# An antibody Fv against a Lentisphaera periplasmic divalent cation tolerance protein

The starting design was an antibody Fv set against a largely helical face of the periplasmic divalent cation tolerance protein from Lentisphaera. All structures and binding effects described here were computed, not measured.

Target sequence: MLLVYTPCSSKEEAKFIASSLLKEGLIACANIIPNINSLYVWEGIVKDEEEFLLFAKCKEENKQGVEDRITELHSYECPCILQFSPTKTNTPFEAWLNNQ

Starting design: VH: DVQLQESGPSLVKPSQTLSLTCSVTGDSILVKSASWIRKFPGNRLEYMGYVTSSGYTSYNPSLKSRISITRDTSKNQYYLDLNSVTTEDTATYYCANVNLKYWGQGTLVTVSA VL: DIVLTQSPATLSVTPGNSVSLSCRASQSVDGVLHWYQQKSHESPRLLIKFASESMSGIPSRFSGSGSGTDFTLSINSVETEDFGMYFCQQAYEDPYTFGGGTKLEIK

Predicted starting complex, target first:
Amino acid sequence: MLLVYTPCSSKEEAKFIASSLLKEGLIACANIIPNINSLYVWEGIVKDEEEFLLFAKCKEENKQGVEDRITELHSYECPCILQFSPTKTNTPFEAWLNNQ
Amino acid sequence: DVQLQESGPSLVKPSQTLSLTCSVTGDSILVKSASWIRKFPGNRLEYMGYVTSSGYTSYNPSLKSRISITRDTSKNQYYLDLNSVTTEDTATYYCANVNLKYWGQGTLVTVSA
Amino acid sequence: DIVLTQSPATLSVTPGNSVSLSCRASQSVDGVLHWYQQKSHESPRLLIKFASESMSGIPSRFSGSGSGTDFTLSINSVETEDFGMYFCQQAYEDPYTFGGGTKLEIK
Repeated sequence: MLLVYTPCSSKEEAKFIASSLLKEGLIACANIIPNINSLYVWEGIVKDEEEFLLFAKCKEENKQGVEDRITELHSYECPCILQFSPTKTNTPFEAWLNNQ
Repeated sequence: DVQLQESGPSLVKPSQTLSLTCSVTGDSILVKSASWIRKFPGNRLEYMGYVTSSGYTSYNPSLKSRISITRDTSKNQYYLDLNSVTTEDTATYYCANVNLKYWGQGTLVTVSA
Repeated sequence: DIVLTQSPATLSVTPGNSVSLSCRASQSVDGVLHWYQQKSHESPRLLIKFASESMSGIPSRFSGSGSGTDFTLSINSVETEDFGMYFCQQAYEDPYTFGGGTKLEIK
């Protein structure tokens, strides 16, 4: 399984992306972490912007489909989309995820 | 930097199948899924359905299995087939990306004997 | 299906004045409601997504508000290029649906 990480501009966007991925069968479940601070340098100035983090869980076979759909649905022209492989997933959860 | 364009017949006879093509040109990475929307006389809009890059489809139940939306990834084209048309299917047909940010110019299809 | 009711059907306004367009949903759509403008002989243009998020390049005189079932598109100091049709659309539940539209016209 893979964990998918993508910051969104709003809670509504994060929920829309997650809901779309769920109904299309691309992810098994997702969490949304509200009110994150996104800090970066732009034109010499440290910016601090509020974002909403979408954390999704998918089968490895879906990794490209998830990236493509997030890119398409996302309001950002260059969204951050990271994928992580956990070192271990507990057996009952992995079984449930594989049946989704 | 992306353009969608509808093509197909402007006149279709009742009971026939309406078949339209949506061609995507320019930066086609911006459009990997497509929606079909139609505007009836009198300015009513109907969301017909969509197809995604993974092949998932969603159709408006009001179209009662008359609708098929497909894609050809090698041609950057999306297709609408609407079976058994009646005069009530006369509308301007649009293709768009799934977010409805990029739209084609629309094509008027008249269903008439 | 979620029915979106837009009111008024037609809104006549003198340029420079401000207006509000209403969209009411038959059930909650949370904030997954979008606003489009369609001028004569043009394709719809997405103005506002998720009730209140303006698209890039949309004049600041356009703003959206609301949640649940009641949504408003506000246009401060209407300009002559703003005349045309305005539609709301929900993307909360399949099938996605549009409102019947409000025609904004010169008084």

Numbering runs sequentially along each chain. H: and L: mark the binder's heavy and light chains, and residues without a prefix belong to the target.

The heavy chain's CDR-H1 and CDR-H3 lay against the helix bearing D68, R69 and E72. The light chain covered E12, E13 and F16 with L:F50, formed a salt bridge from L:D30 to K15, and hydrogen-bonded to loop residues S9 and S10 through L:E53. CDR-H2 and CDR-L3 met around K23.

## CDR-H3 and the rim near K23

The first design changed H:N99→D in CDR-H3, where the asparagine hydrogen-bonded to the backbone of E72. The variant was predicted to bind about as tightly as the starting design, which remained the current lead. The aspartate only grazed E72 and L73, suggesting that the lost bond had contributed little.

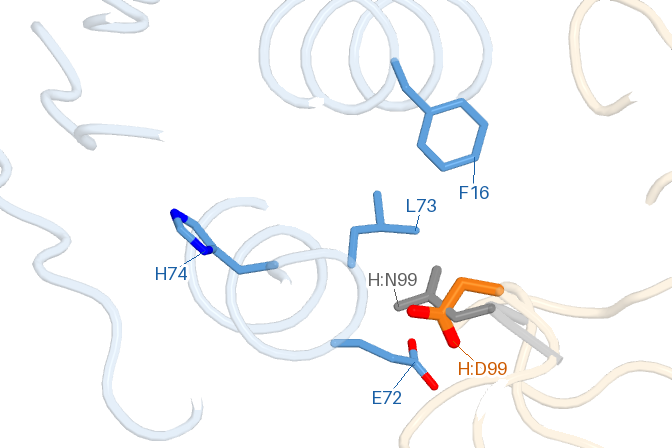
H:N99→D near F16, E72, L73 and H74, with the old side chain gray, the new one orange and target residues blue. Each close-up shows one of several predicted models, with close polar atoms joined by dashes; the text counts only contacts that most of the models share.

L:D94→E lengthened a CDR-L3 side chain that formed a salt bridge with K23. With it present, the predicted hold on the target was unchanged. The glutamate kept the bridge and also lay against K23, so either acid seemed able to reach the flexible lysine.

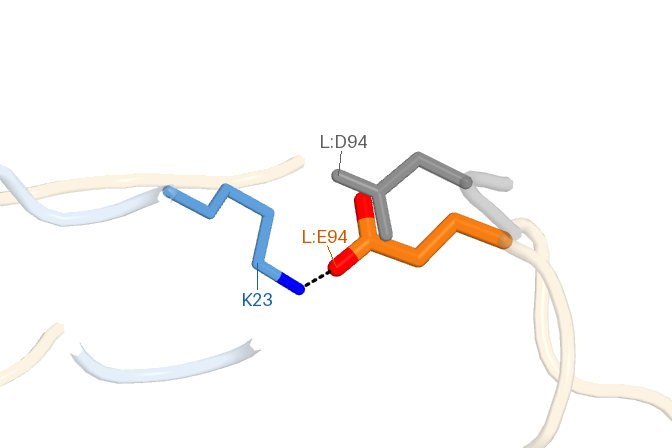
L:D94→E beside K23.

H:S54→G removed a CDR-H2 side chain that only brushed L26. Following this change, the modelled complex was equally stable. The glycine made no lasting contact, and there had probably been little to lose.

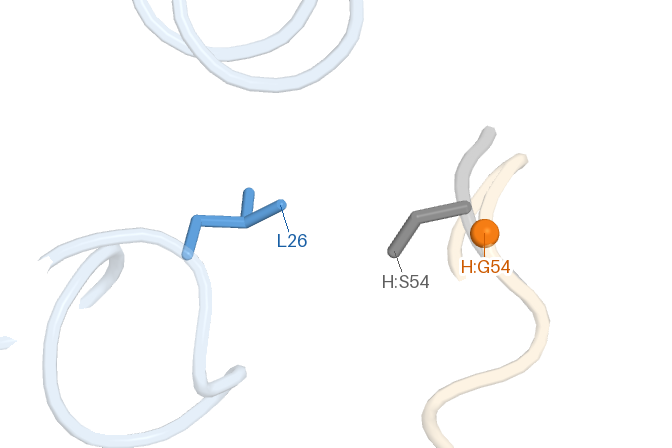
H:S54→G beside L26.

H:V98→S replaced a CDR-H3 valine that rested against R69 and E72. Carrying it, the modelled complex appeared more stable, and this design became the current lead. The serine hydrogen-bonded to R69, while H:K32 gained packing on E72 and H:Y50 a hydrogen bond to E24. A small hydroxyl probably suited these charged neighbours better than a hydrocarbon branch.

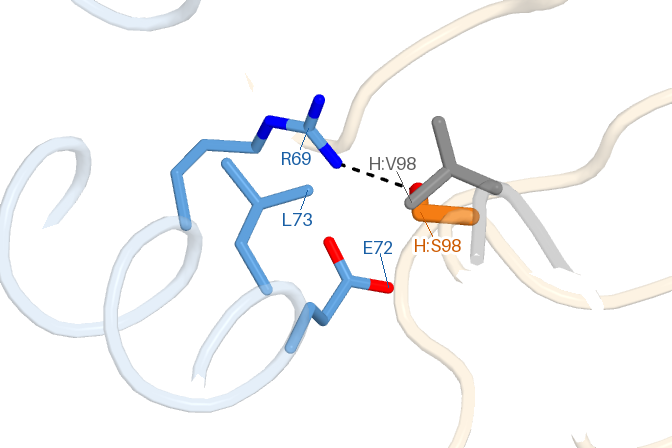
H:V98→S among R69, E72 and L73.

## CDR-L1 and CDR-H2 along the E12–E24 helix

L:V32→I enlarged a CDR-L1 residue that scarcely reached F16. Its predicted affinity came out ahead, making it the current lead, with H:V98→S retained. Both the isoleucine and L:A91 now pressed against F16, although H:K32 lost its packing on E72 and L:K49 a salt bridge with E13. The extra carbon likely helped bury the hydrophobic ring.

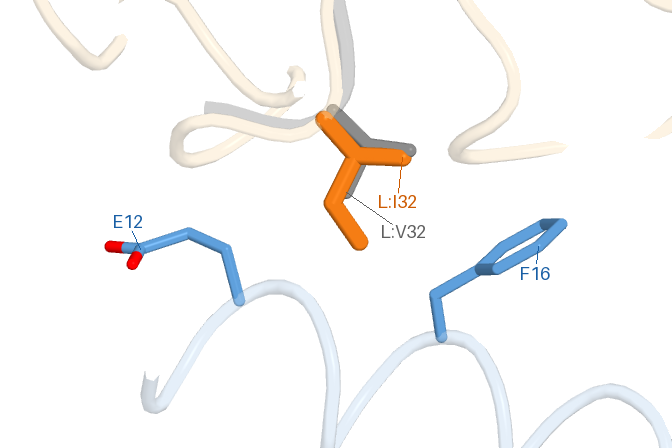
L:V32→I near E12 and F16.

H:Y56→F took the hydroxyl off a CDR-H2 ring lying across K23 and E24. The variant was an equivalent binder in the prediction and was not kept. Phenylalanine covered the same residues, and H:Y50 also settled against them. The hydroxyl seemed unnecessary for this packing.

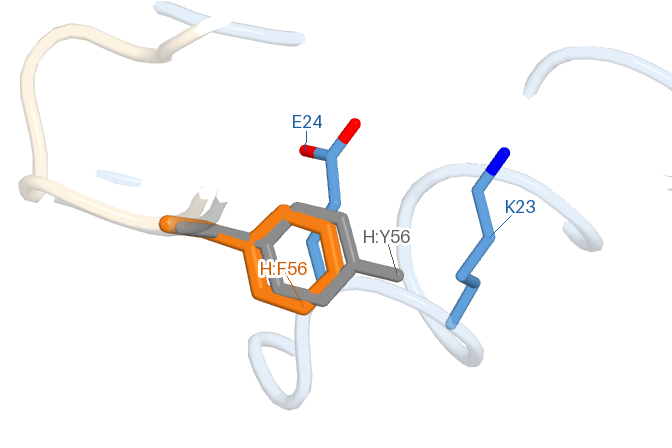
H:Y56→F beside K23 and E24.

L:G31→N added a side chain where CDR-L1 passed E12 with minimal contact. This variant was predicted to bind less tightly than the current lead. The asparagine lay against E12, but L:F50 lost its contact there, and the hydrogen bonds from L:E53 to S10 and H:S33 to R69 disappeared. New polar contacts with D68, S75 and E77 did not compensate. The side chain may have crowded a close fit.

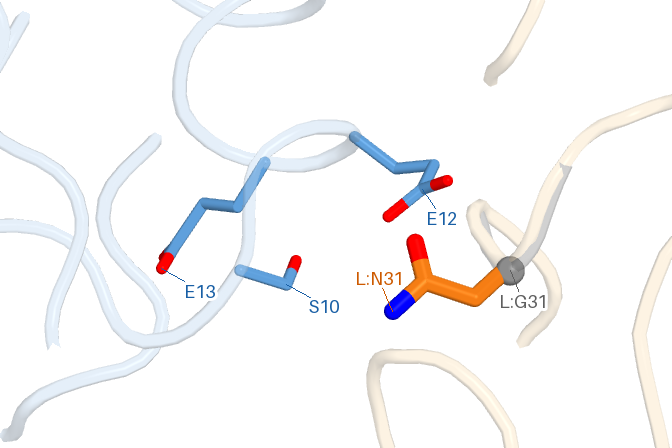
L:G31→N near S10, E12 and E13, with the old binder laid onto the new pose.

## Heavy-chain contacts with E72, D68 and E24

H:N99→S returned to the asparagine that bonded to the E72 backbone. With serine in place, the binder's grip was expected to stay the same. It made only glancing contact with E72, and, as with aspartate, the bond appeared dispensable.

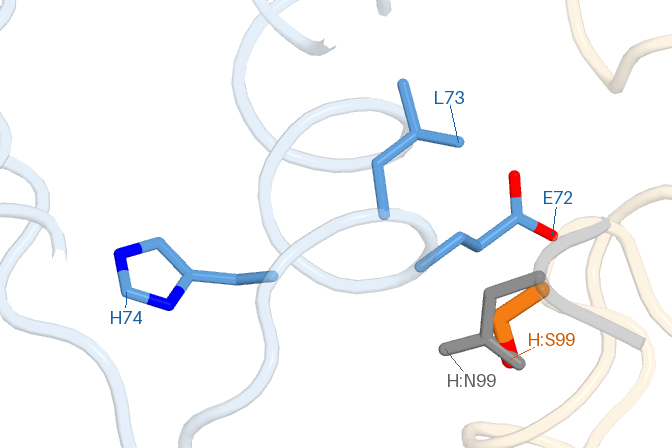
H:N99→S near E72, L73 and H74.

H:K32→G removed a CDR-H1 lysine that lay against D68 in a salt bridge and whose backbone hydrogen-bonded to E72. After the change, the computed stability was about the same. Glycine hardly touched E72, and backbone-mediated bonds from H:S33 and H:N99 to that residue also went. The contacts did not explain this tolerance, though exposed salt bridges often add little because water competes for both charges.

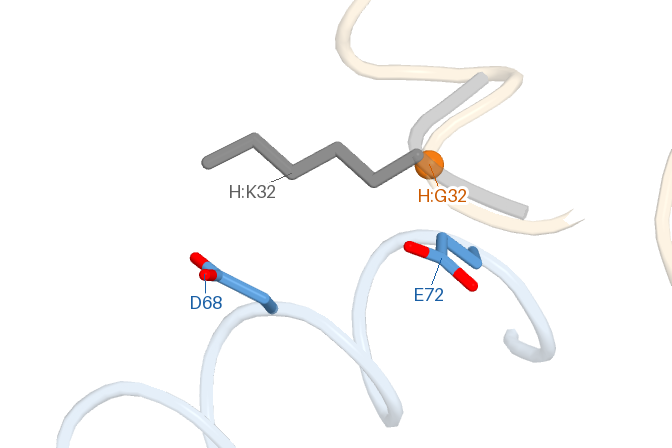
H:K32→G near D68 and E72.

H:Y50→P replaced the CDR-H2 tyrosine that hydrogen-bonded to E24. The modelled complex appeared as stable as the current lead's, and the tyrosine stayed. Proline made no persistent contact, and L:Y96 lost its bond to K23, suggesting that neither bond was essential.

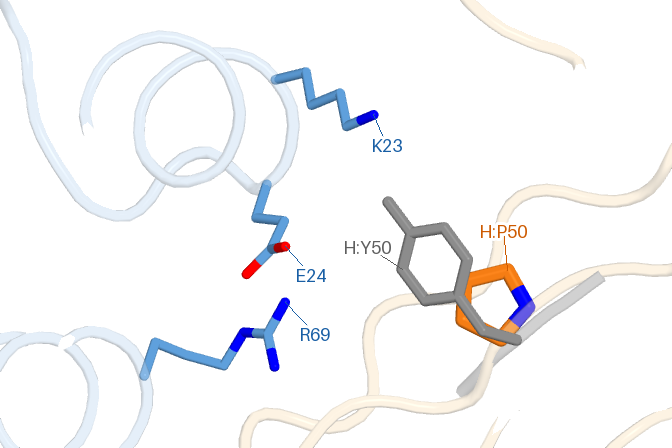
H:Y50→P near K23, E24 and R69.

## The light chain beside E12 and K23

L:G31→S put a smaller side chain than asparagine on the glycine that skimmed E12. Predicted affinity came out behind the current lead's. Serine also rested on E12, with no other contact changes noted. Since both replacements added contact yet fared worse, this spot may have needed glycine's lack of bulk or its backbone freedom.

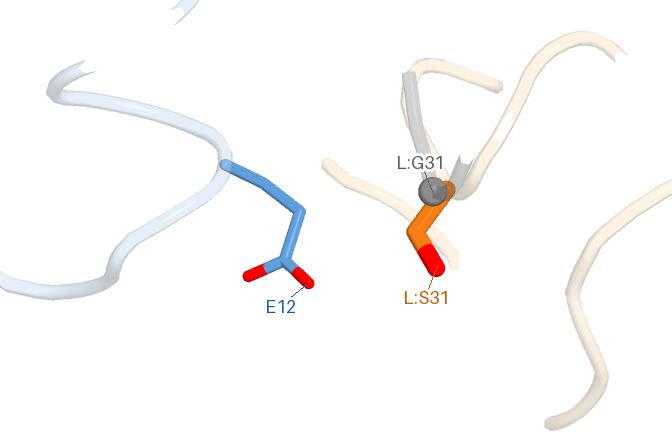
L:G31→S beside E12.

L:Y96→F removed the CDR-L3 hydroxyl that hydrogen-bonded to K23. The variant was computed to be an equivalent binder and was not carried forward. Phenylalanine only brushed F16 and K23, again suggesting that this bond was worth little.

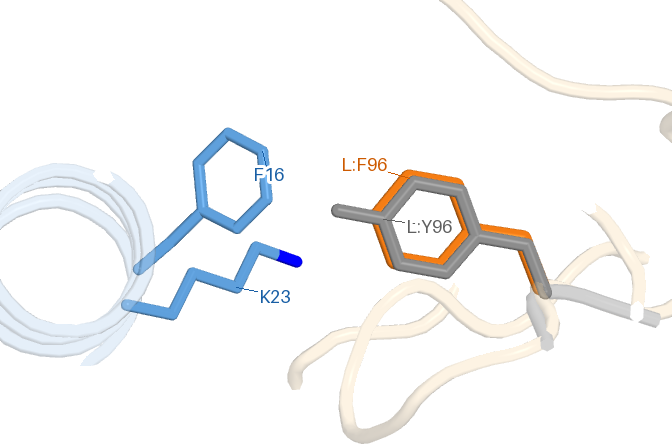
L:Y96→F near F16 and K23.

## CDR-H1, CDR-H2 and CDR-L2

H:V31→T swapped a methyl for a hydroxyl on a CDR-H1 residue that just reached E72. The variant was predicted to bind more tightly and became the current lead, keeping H:V98→S and L:V32→I. Threonine sat against D68, and H:S98 gained a hydrogen bond to E72, while H:K32 let go of D68 and E72. A polar residue of similar shape may have seated the loop better on this acidic surface, though it made no hydrogen bond to the target itself.

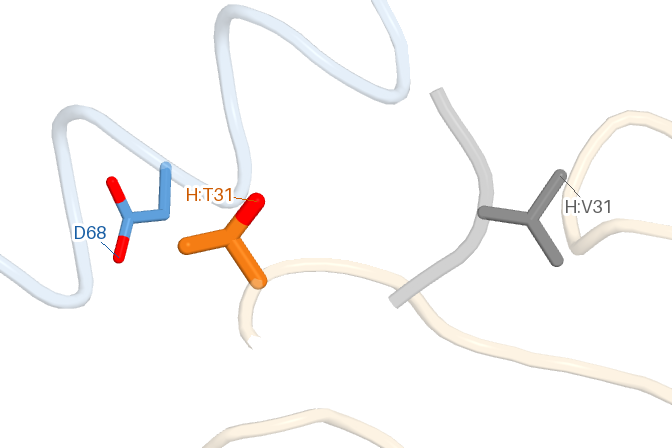
H:V31→T beside D68, with the old binder laid onto the new pose.

H:Y56→F was tried again on this new background, where the tyrosine still covered K23 and E24. The predicted hold stayed level, and tyrosine was retained. Phenylalanine preserved the packing, H:T52 gained contact with E24, and L:Y96 lost its bond to K23. Once more, the two rings seemed interchangeable.

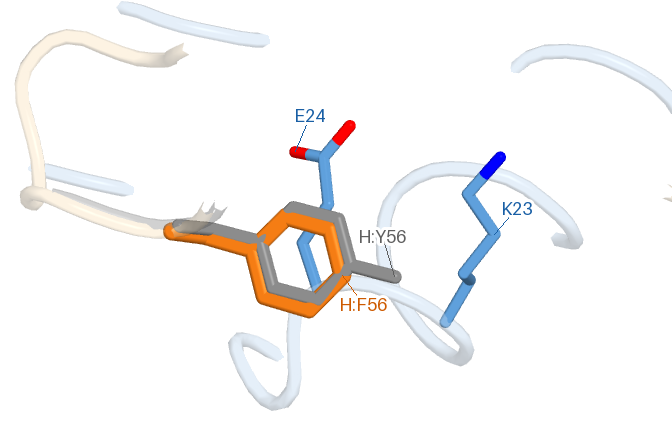
H:Y56→F on the new background, beside K23 and E24.

L:F50→R put a positive charge in place of the CDR-L2 ring lying over E12, E13 and F16. Following this change, the modelled complex was far less stable. The arginine formed a salt bridge with E13, touched F16 and S75, and hydrogen-bonded to the L73 backbone, but the binder shifted. H:T31 gained contacts with Q64, G65 and D68, while the links from H:S33 to R69, L:D30 to K15 and L:E53 to S10 broke. The flat ring had probably anchored the pose in a way that charge pairing could not replace.

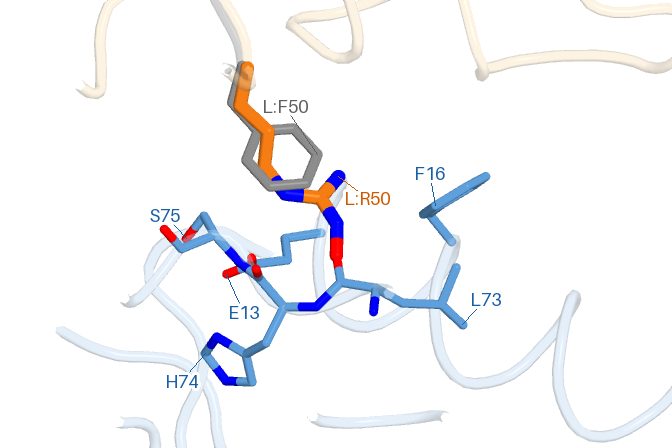
L:F50→R among E13, F16, L73, H74 and S75, with the old binder laid onto the new pose.

## The resulting design and the target's preferences

The best design combined H:V98→S, L:V32→I and H:V31→T. It was predicted to bind far better than the start, with a confidently modelled interface.

Final design: VH: DVQLQESGPSLVKPSQTLSLTCSVTGDSILTKSASWIRKFPGNRLEYMGYVTSSGYTSYNPSLKSRISITRDTSKNQYYLDLNSVTTEDTATYYCANSNLKYWGQGTLVTVSA VL: DIVLTQSPATLSVTPGNSVSLSCRASQSVDGILHWYQQKSHESPRLLIKFASESMSGIPSRFSGSGSGTDFTLSINSVETEDFGMYFCQQAYEDPYTFGGGTKLEIK

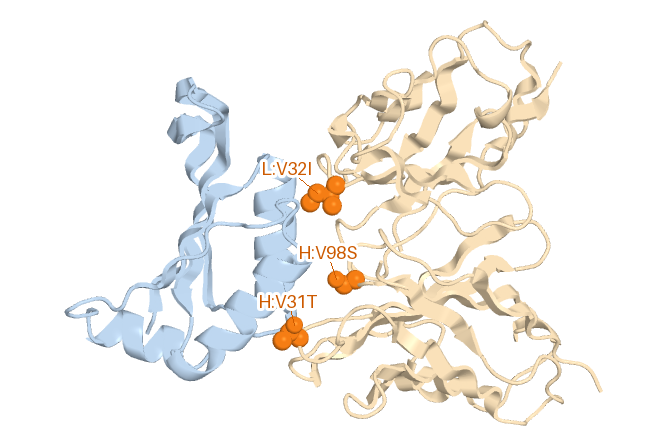
The whole final complex, with the target pale blue, the binder pale orange and side chains that differ from the start shown as orange spheres.

The predictions favored hydrophobic cover around F16, with an aromatic ring at L:F50 and isoleucine rather than valine at L:V32, supported by L:A91. Along D68, R69 and E72 they favored small hydroxyl-bearing residues over valine, namely H:T31 and H:S98. H:S33 also bonded to R69 and E72, and L:D30 paired with K15, but neither was varied. L:E53, also untested, bonded to S10 while sitting near the like charge of E12.

The rim was more permissive. Near K23 and E24, either acid served at L:D94 and either ring at H:Y56 or L:Y96, while H:K32, H:Y50, H:S54 and H:N99 each tolerated the replacements tried.

The predictions argued against adding a side chain at L:G31, beside E12, and against trading the ring at L:F50 for arginine. On this target they favored matching each patch's shape and polarity over simply adding contacts.